Researcher: This site on a MarR family transcriptional regulator mixes small alanines and other nonpolar residues with charged side chains. How does a binder cover the greasy parts while satisfying the polar groups around them?

Modeller: We can follow that in a helical minibinder of 93 residues. All structures and binding effects here are model predictions, and experiments might disagree.

Researcher: The target sequence is: MAGTQTTQAATPARPPHKAPPSLLYMVKQVELVVRSRLDELVKPSGITALQYTALTVLERHDGLSAAQLARDSFVTAQSIADLVRSLENRGLIRRERNPRNRRELLILLTDEARTLLEQCAQPVRELEERMVRELTAHQTEQFRTALSKAWQALS

The starting binder, our first template, is: SSEEFEEALIELDQIYTKATRVYEEFSKENKNSDDEDIYSLLKELDDAENSFIEVLFEIQDSDDSEEKEELLEELREYAEKMKETYEKLEASR

Backbone model:
């Protein structure tokens, strides 16, 4: 039985025999690893990486409608309804009628959620530091800027 | 039936997803514009999206199949509103 077979691509050439992966592929690769590590970090708190992300969005805006949260999280209406219900059942969010638009319910963090986010802050910061460990501070800021521009161009 | 109910929810959720995409596209294209007709349609779309999600909350809280069928009809109404609104936005392009 053949052992590990190294498939050199039918493409071709040295050192261009290793054409770099596309930027789209690389972004996906990084996202998957970040998501996996974040899930590991927050699992002891009983939430998923998506739920953690939604809580951080809520922390920055402090009162979003469900539609606003769904847009910022790029989830379906069914998914946002499930996410909000799950967070509410955990006591991590509450819903309040918007005093400036009584037809709108706002989703707000509870003190328990703020405590959870505080507990996650250092592990998440350490994960980010690990991600950019081989970059200088200048390169890290360039990376931030490039990601922001790419997101804006495709949104 | 339960299967038909779930299929309807999926169909209506696809309308919501399209509405959100159109909302974001037109918001971006018009961030430096003061076209009152576009902003009015965006407001209508946002309101319909929020109402749709609020009915989904009510469905999640219900144990009564007759009540759920009534709520499904409310979802259809908001989905129709979203669709009419995003079609007007698309037609303005």
């Amino acid at each position: 039985m053949a052992g590990t077979q190294t498939t050199q691509a039918a493409t071709p050439a040295r050192p261009p025999h290793k054409a770099p992966p596309s930027l789209l592929y690389m972004v996906k690769q990084v996202e998957l690893v970040v998501r996996s590590r974040l899930d590991e970090l927050v699992k002891p708190s009983g939430i998923t990486a998506l739920q953690y992300t939604a809580l951080t969005v809520l922390e920055r805006h402090d009162g979003l409608s469900a539609a606003q949260l769904a847009r910022d999280s790029f989830v379906t209406a069914q998914s946002i309804a499930d996410l909000v219900r799950s967070l509410e059942n955990r006591g991590l969010i509450r819903r309040e009628r918007n005093p400036r638009n009584r037809r709108e319910l706002l989703i707000l963090l509870t003190d328990e959620a703020r405590t959870l986010l505080e507990q996650c802050a250092q592990p998440v910061r350490e994960l980010e530091e690990r991600m950019v460990r081989e970059l200088t501070a200048h390169q890290t800021e360039q990376f931030r800027t490039a990601l922001s521009k790419a997101w804006q161009a495709l949104s | 039936s339960s299967e038909e109910f779930e299929e309807a929810l999926i169909e209506l959720d696809q309308i919501y997803t399209k509405a959100t995409r159109v909302y974001e596209e037109f918001s971006k294209e018009n961030k430096n514009s003061d076209d009152e007709d576009i902003y009015s349609l965006l407001k209508e779309l946002d309101d319909a999206e929020n109402s749709f999600i609020e009915v989904l909350f009510e469905i999640q809280d219900s144990d009564d199949s007759e009540e759920k069928e009534e709520l499904l009809e409310e979802l259809r109404e908001y989905a129709e509103k979203m669709k009419e609104t995003y079609e007007k936005l698309e037609a303005s392009r």

Each mutant is compared with the template, meaning the best design so far. What does D13E do? Asp13, in the binder's first helix, rests on target Thr76 and hydrogen-bonds to the backbone of Ala77 and Gln78.

Modeller: It is predicted to be neutral, so the template stays. Glutamate keeps those bonds and adds packing on Ala77, while binder Leu56 loses touch with target Ala81. Either acid seems able to serve here.

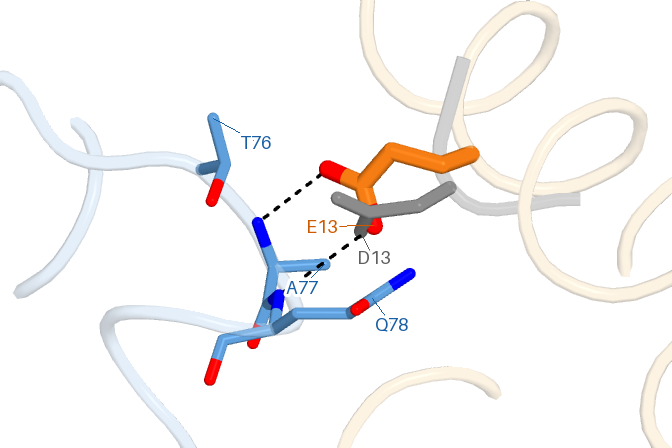
D13E beside target Thr76, Ala77 and Gln78, with the old side chain gray, the new one orange and target residues blue. Throughout, dashed lines are the polar contacts of just the one model drawn; the text goes by what most predictions agree on, which may be fewer bonds.

Researcher: In the binder's second helix, Asn50 hydrogen-bonds to target Ser65 and the backbone of Ala67. What about N50Q?

Modeller: The prediction is deleterious, and the mutant has no reliable docking position. Glutamine's extra methylene may carry the amide past its partners.

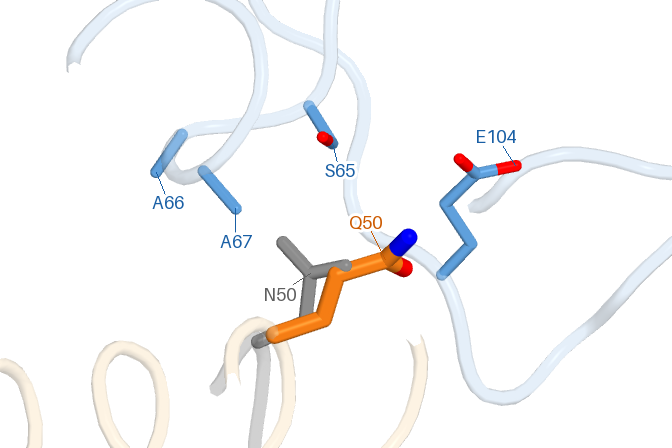
N50Q with target Ser65, Ala66, Ala67 and Glu104.

Researcher: And D13L, replacing the aspartate that bonds to the target backbone?

Modeller: That is predicted to be deleterious, leaving the binder's placement uncertain. Leucine's side chain cannot accept hydrogen bonds as both acids can, which probably explains the difference.

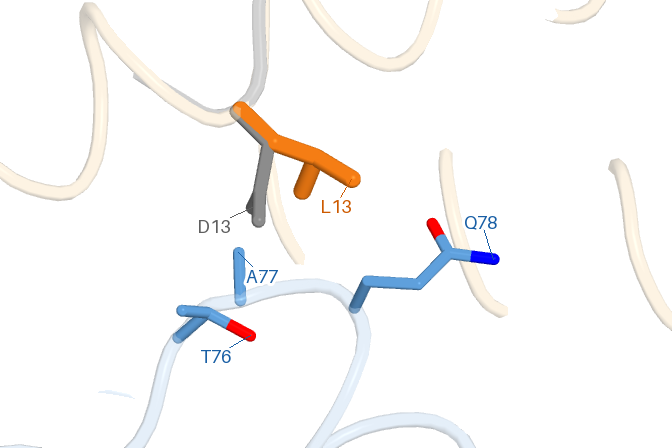
D13L laid onto the earlier design's pose, with target Thr76, Ala77 and Gln78.

Researcher: Binder Gln60 lies against target Ala81 and hydrogen-bonds to Asp82. What happens with Q60G?

Modeller: The expected effect is neutral. Gly60 bonds through its backbone to target Arg85, and binder Asn50 gains a bond to the Ala66 backbone, while Asp13 loses its bond to Ala77. These changes may balance out, and the template keeps glutamine.

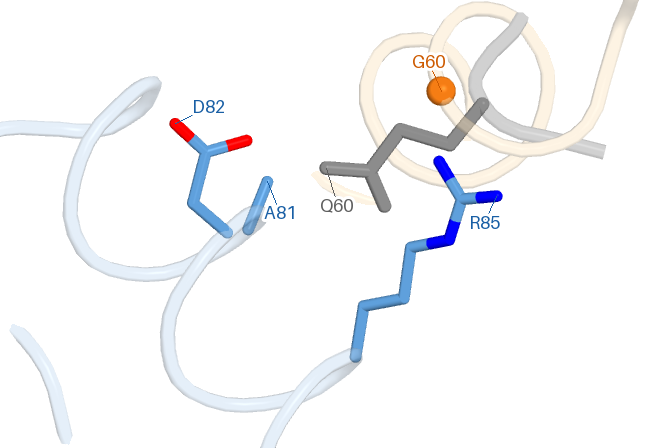
Q60G near target Ala81, Asp82 and Arg85.

Researcher: How about E54D? Binder Glu54 leans on Leu105, in a target strand.

Modeller: It too is predicted to be neutral and is not kept. The shorter aspartate only grazes target Arg103 and Leu105, suggesting that this packing contributes little.

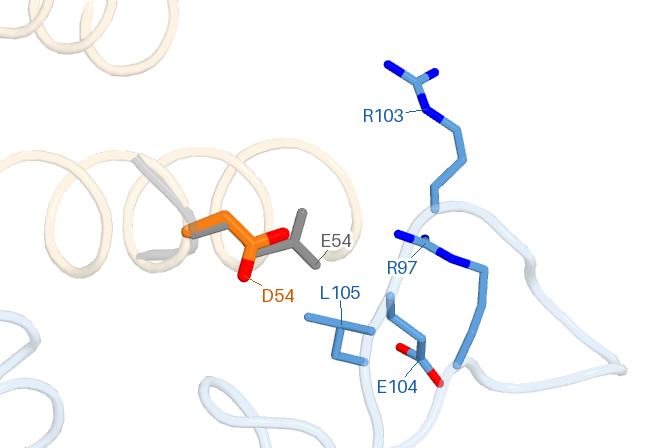
E54D with target Arg97, Arg103, Glu104 and Leu105.

Researcher: Binder Phe57 covers target Ala81, Val84 and Arg95. What does F57G do?

Modeller: Removing the ring is predicted to be neutral, and the template is unchanged. Glycine hardly reaches target Ala81 and Arg85. Binder Asn50 and Ile53 gain contacts, perhaps compensating, although Asp13 and Gln60 lose their hydrogen bonds to Ala77 and Asp82, respectively.

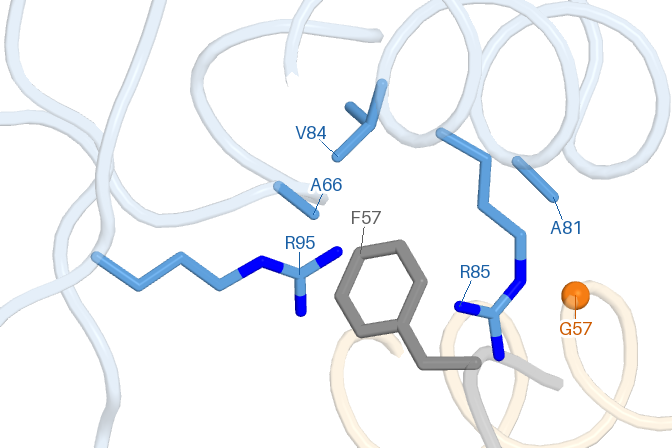
F57G with target Ala66, Ala81, Val84, Arg85 and Arg95.

Researcher: Binder Glu49 forms a salt bridge with target Arg71. What about E49K?

Modeller: This substitution is predicted to be deleterious, and no dependable complex emerges. Lysine would remove the bridge and bring positive charge near the arginine, a likely cause.

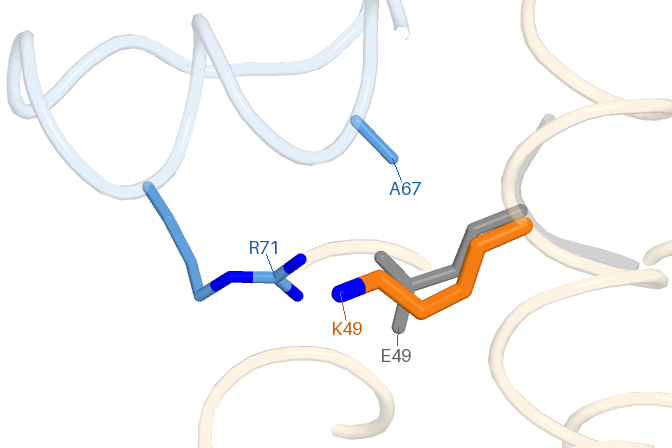
E49K near target Ala67 and Arg71.

Researcher: Take T20F and I53L together. Binder Thr20 touches target Arg71, and Ile53 sits on Ala66, Ala67 and Ile80.

Modeller: The pair is predicted to be deleterious. Phe20 contacts Ala70 as well as Arg71, while Leu53 keeps Ala66 and Ile80 but loses Ala67. Binder Phe57 reaches Ala66, and the bridge from binder Asp61 to target Arg85 disappears. The new shapes may shift the helices, but neither substitution can be blamed individually.

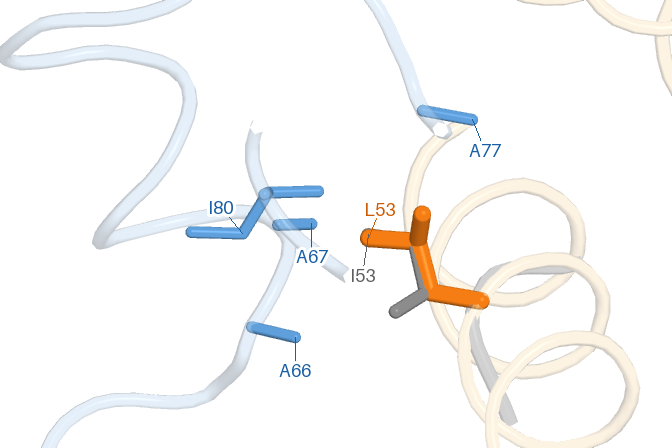
I53L with target Ala66, Ala67, Ala77 and Ile80.

Researcher: What about F57W, where phenylalanine covers target Ala81, Val84 and Arg95?

Modeller: It is predicted to be beneficial and becomes the template. Tryptophan keeps those contacts, extends to Ala66 and Leu105, and hydrogen-bonds to the Ala81 backbone. Binder Leu9 and Asp13 also gain contacts with target Gln78. The indole's broad face and NH donor plausibly help, though the glycine mutant suggests bulk is not essential.

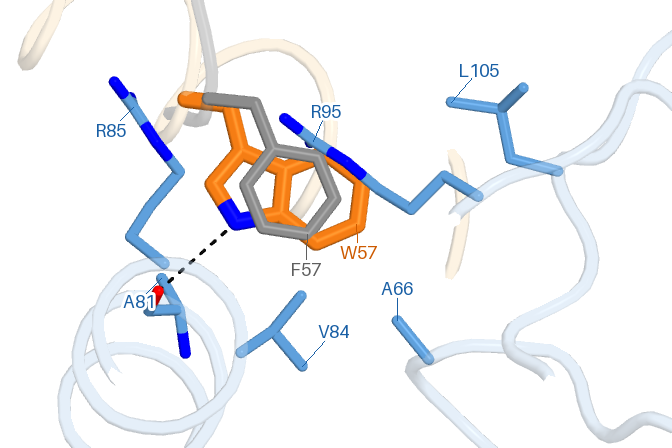
F57W among target Ala66, Ala81, Val84, Arg85, Arg95 and Leu105.

Researcher: In this template, binder Lys28 just brushes target Trp151, Gln152 and Ser155. And K28R?

Modeller: The predicted result is neutral, so lysine stays. Arginine packs against Ser155 and bonds to its backbone, but a contact at the target's chain end may be too peripheral to matter.

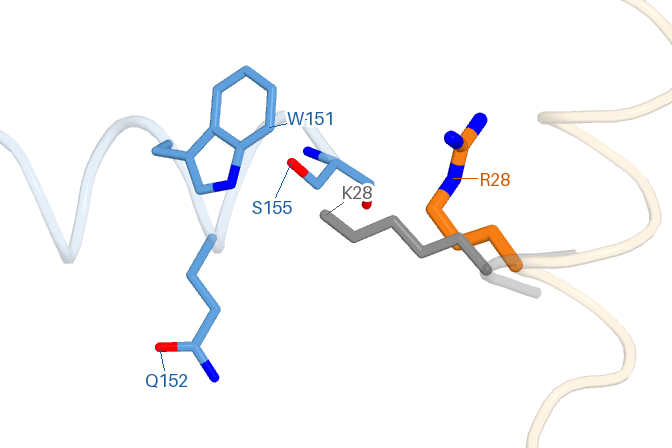
K28R near target Trp151, Gln152 and Ser155.

Researcher: Suppose N50Q is combined with W57L. Binder Asn50 bonds to target Ser65 and Ala67, and Trp57 spans the patch from Ala81 to the strands.

Modeller: That mutant is predicted to be strongly deleterious, with no trustworthy binding arrangement. N50Q was already unfavorable alone, and losing the indole may add to the cost, but leucine's share is not isolated.

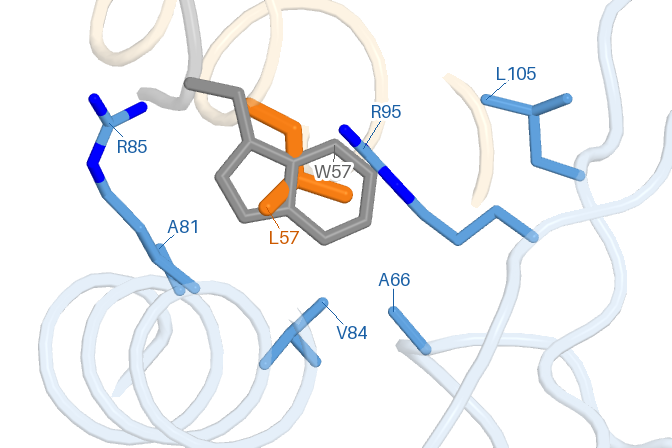
W57L with target Ala66, Ala81, Val84, Arg85, Arg95 and Leu105.

Researcher: Binder Tyr16 packs against target Ala77. How does Y16L fare?

Modeller: Strongly deleterious is the prediction, and the binder cannot be placed with confidence. The modest contact hardly explains so large an effect. Perhaps the flat ring covers this surface, or supports the binder's helices, in a way leucine cannot.

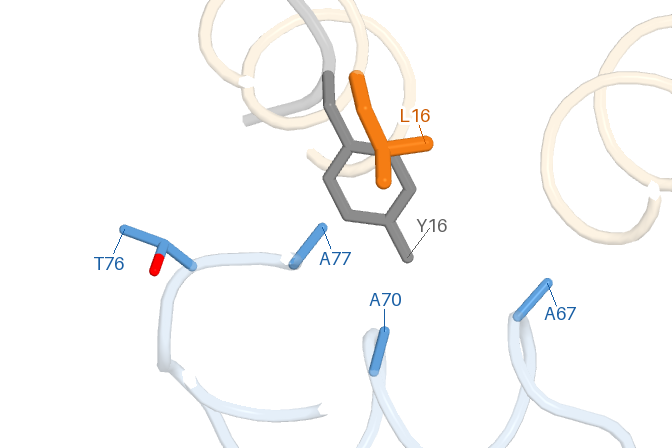
Y16L with target Ala67, Ala70, Thr76 and Ala77.

Researcher: What about W57M with D61A? Binder Trp57 touches target Ala66, Ala81, Val84, Arg95 and Leu105, and Asp61 is the bridging partner of Arg85.

Modeller: Together they are predicted to be beneficial, giving a new template. Met57 lies on Ala81, Val84 and Arg85, which Ala61 scarcely reaches. Binder Glu54 now bridges to target Arg95, Asn50 bonds to the Ala66 backbone, and Ile53 meets Ala81. At the other helix, Leu9 loses its bond to Gln78, and Asp13 loses its bonds to the target backbone. Flexible methionine and small alanine may let the second helix settle better, but the credit cannot be divided.

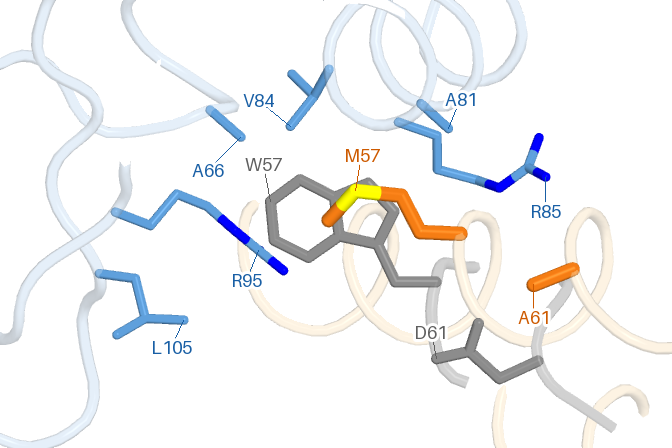
W57M and D61A with target Ala66, Ala81, Val84, Arg85, Arg95 and Leu105.

Researcher: Binder Asp13 now only skims target Thr76, Ala77 and Gln78. What does D13E do here?

Modeller: This time it is predicted to be beneficial and joins the template. Glu13 packs on Thr76 and Ala77 and restores the hydrogen bonds to the Ala77 and Gln78 backbone, while binder Met57 gains target Arg95. The extra length probably matters now because aspartate falls short, whereas in the starting design it already reached.

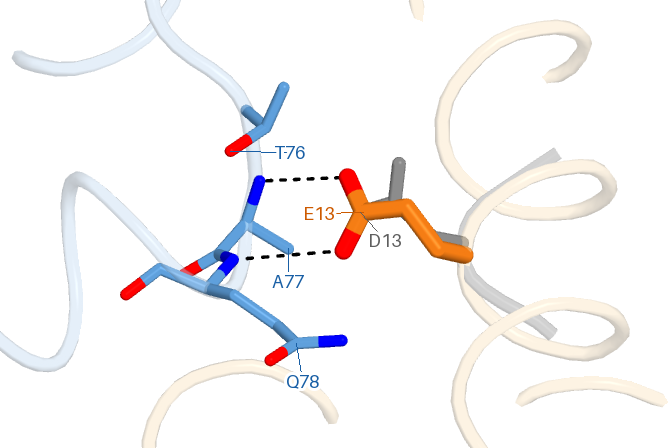
D13E beside target Thr76, Ala77 and Gln78.

Researcher: And T20D, where the binder's threonine rests against target Arg71?

Modeller: It is predicted to be strongly deleterious. Asp20 does bridge to Arg71, and Glu13 gains contacts, but binder Asn50 loses its Ser65 bond and Ala67 packing, and Met57 leaves Arg85. Binder Asp46 and Glu49 already pair with Arg71, so another acid may crowd the charges and disturb the fit.

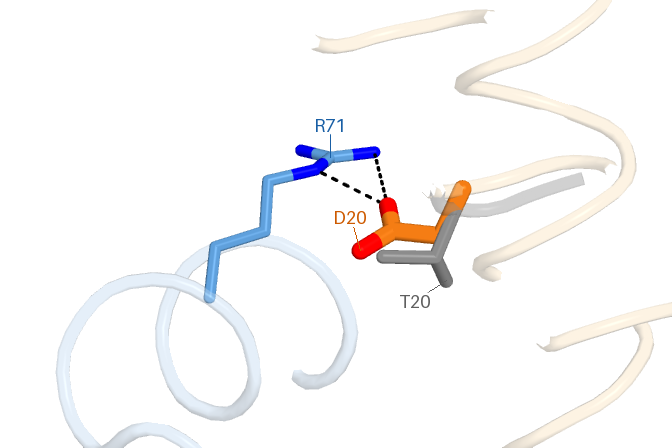
T20D with target Arg71.

Researcher: Which design is best overall?

Modeller: The one carrying D13E, F57M and D61A relative to the start. It is predicted to bind far better, with a confidently modelled interface.

Its sequence is: SSEEFEEALIELEQIYTKATRVYEEFSKENKNSDDEDIYSLLKELDDAENSFIEVLMEIQASDDSEEKEELLEELREYAEKMKETYEKLEASR

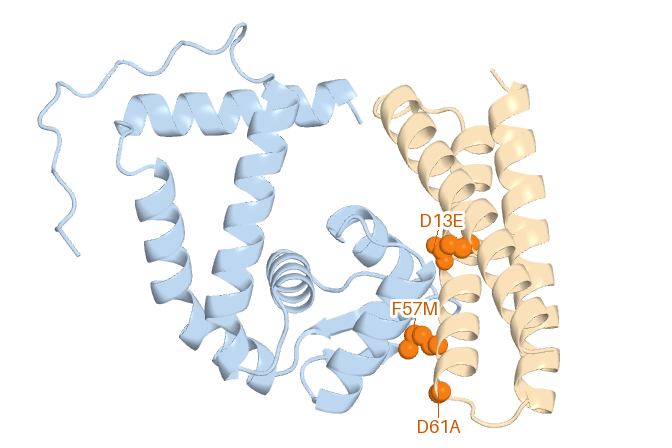
The final complex, with the target pale blue, the binder pale orange and side chains that differ from the start as orange spheres.

Researcher: So what does this target want from a binder?

Modeller: The predictions favor an acid at binder position 13 long enough to reach the backbone of target Ala77 and Gln78, tyrosine at 16 over Ala77, glutamate at 49 facing Arg71, and the short amide of Asn50 beside Ser65 and Ala67. Nonpolar cover comes from binder Ile53 around target Ile80, and from position 57 over Ala81 and Val84, where methionine paired with Ala61 is preferred and tryptophan also helps. Binder positions 28, 54 and 60 tolerate the substitutions tried.

The same predictions argue against leucine at 13 or 16, lysine at 49, glutamine at 50, aspartate at 20, and Phe20 combined with Leu53. An added salt bridge or hydrogen bond seems worth little unless the rest of the interface stays seated.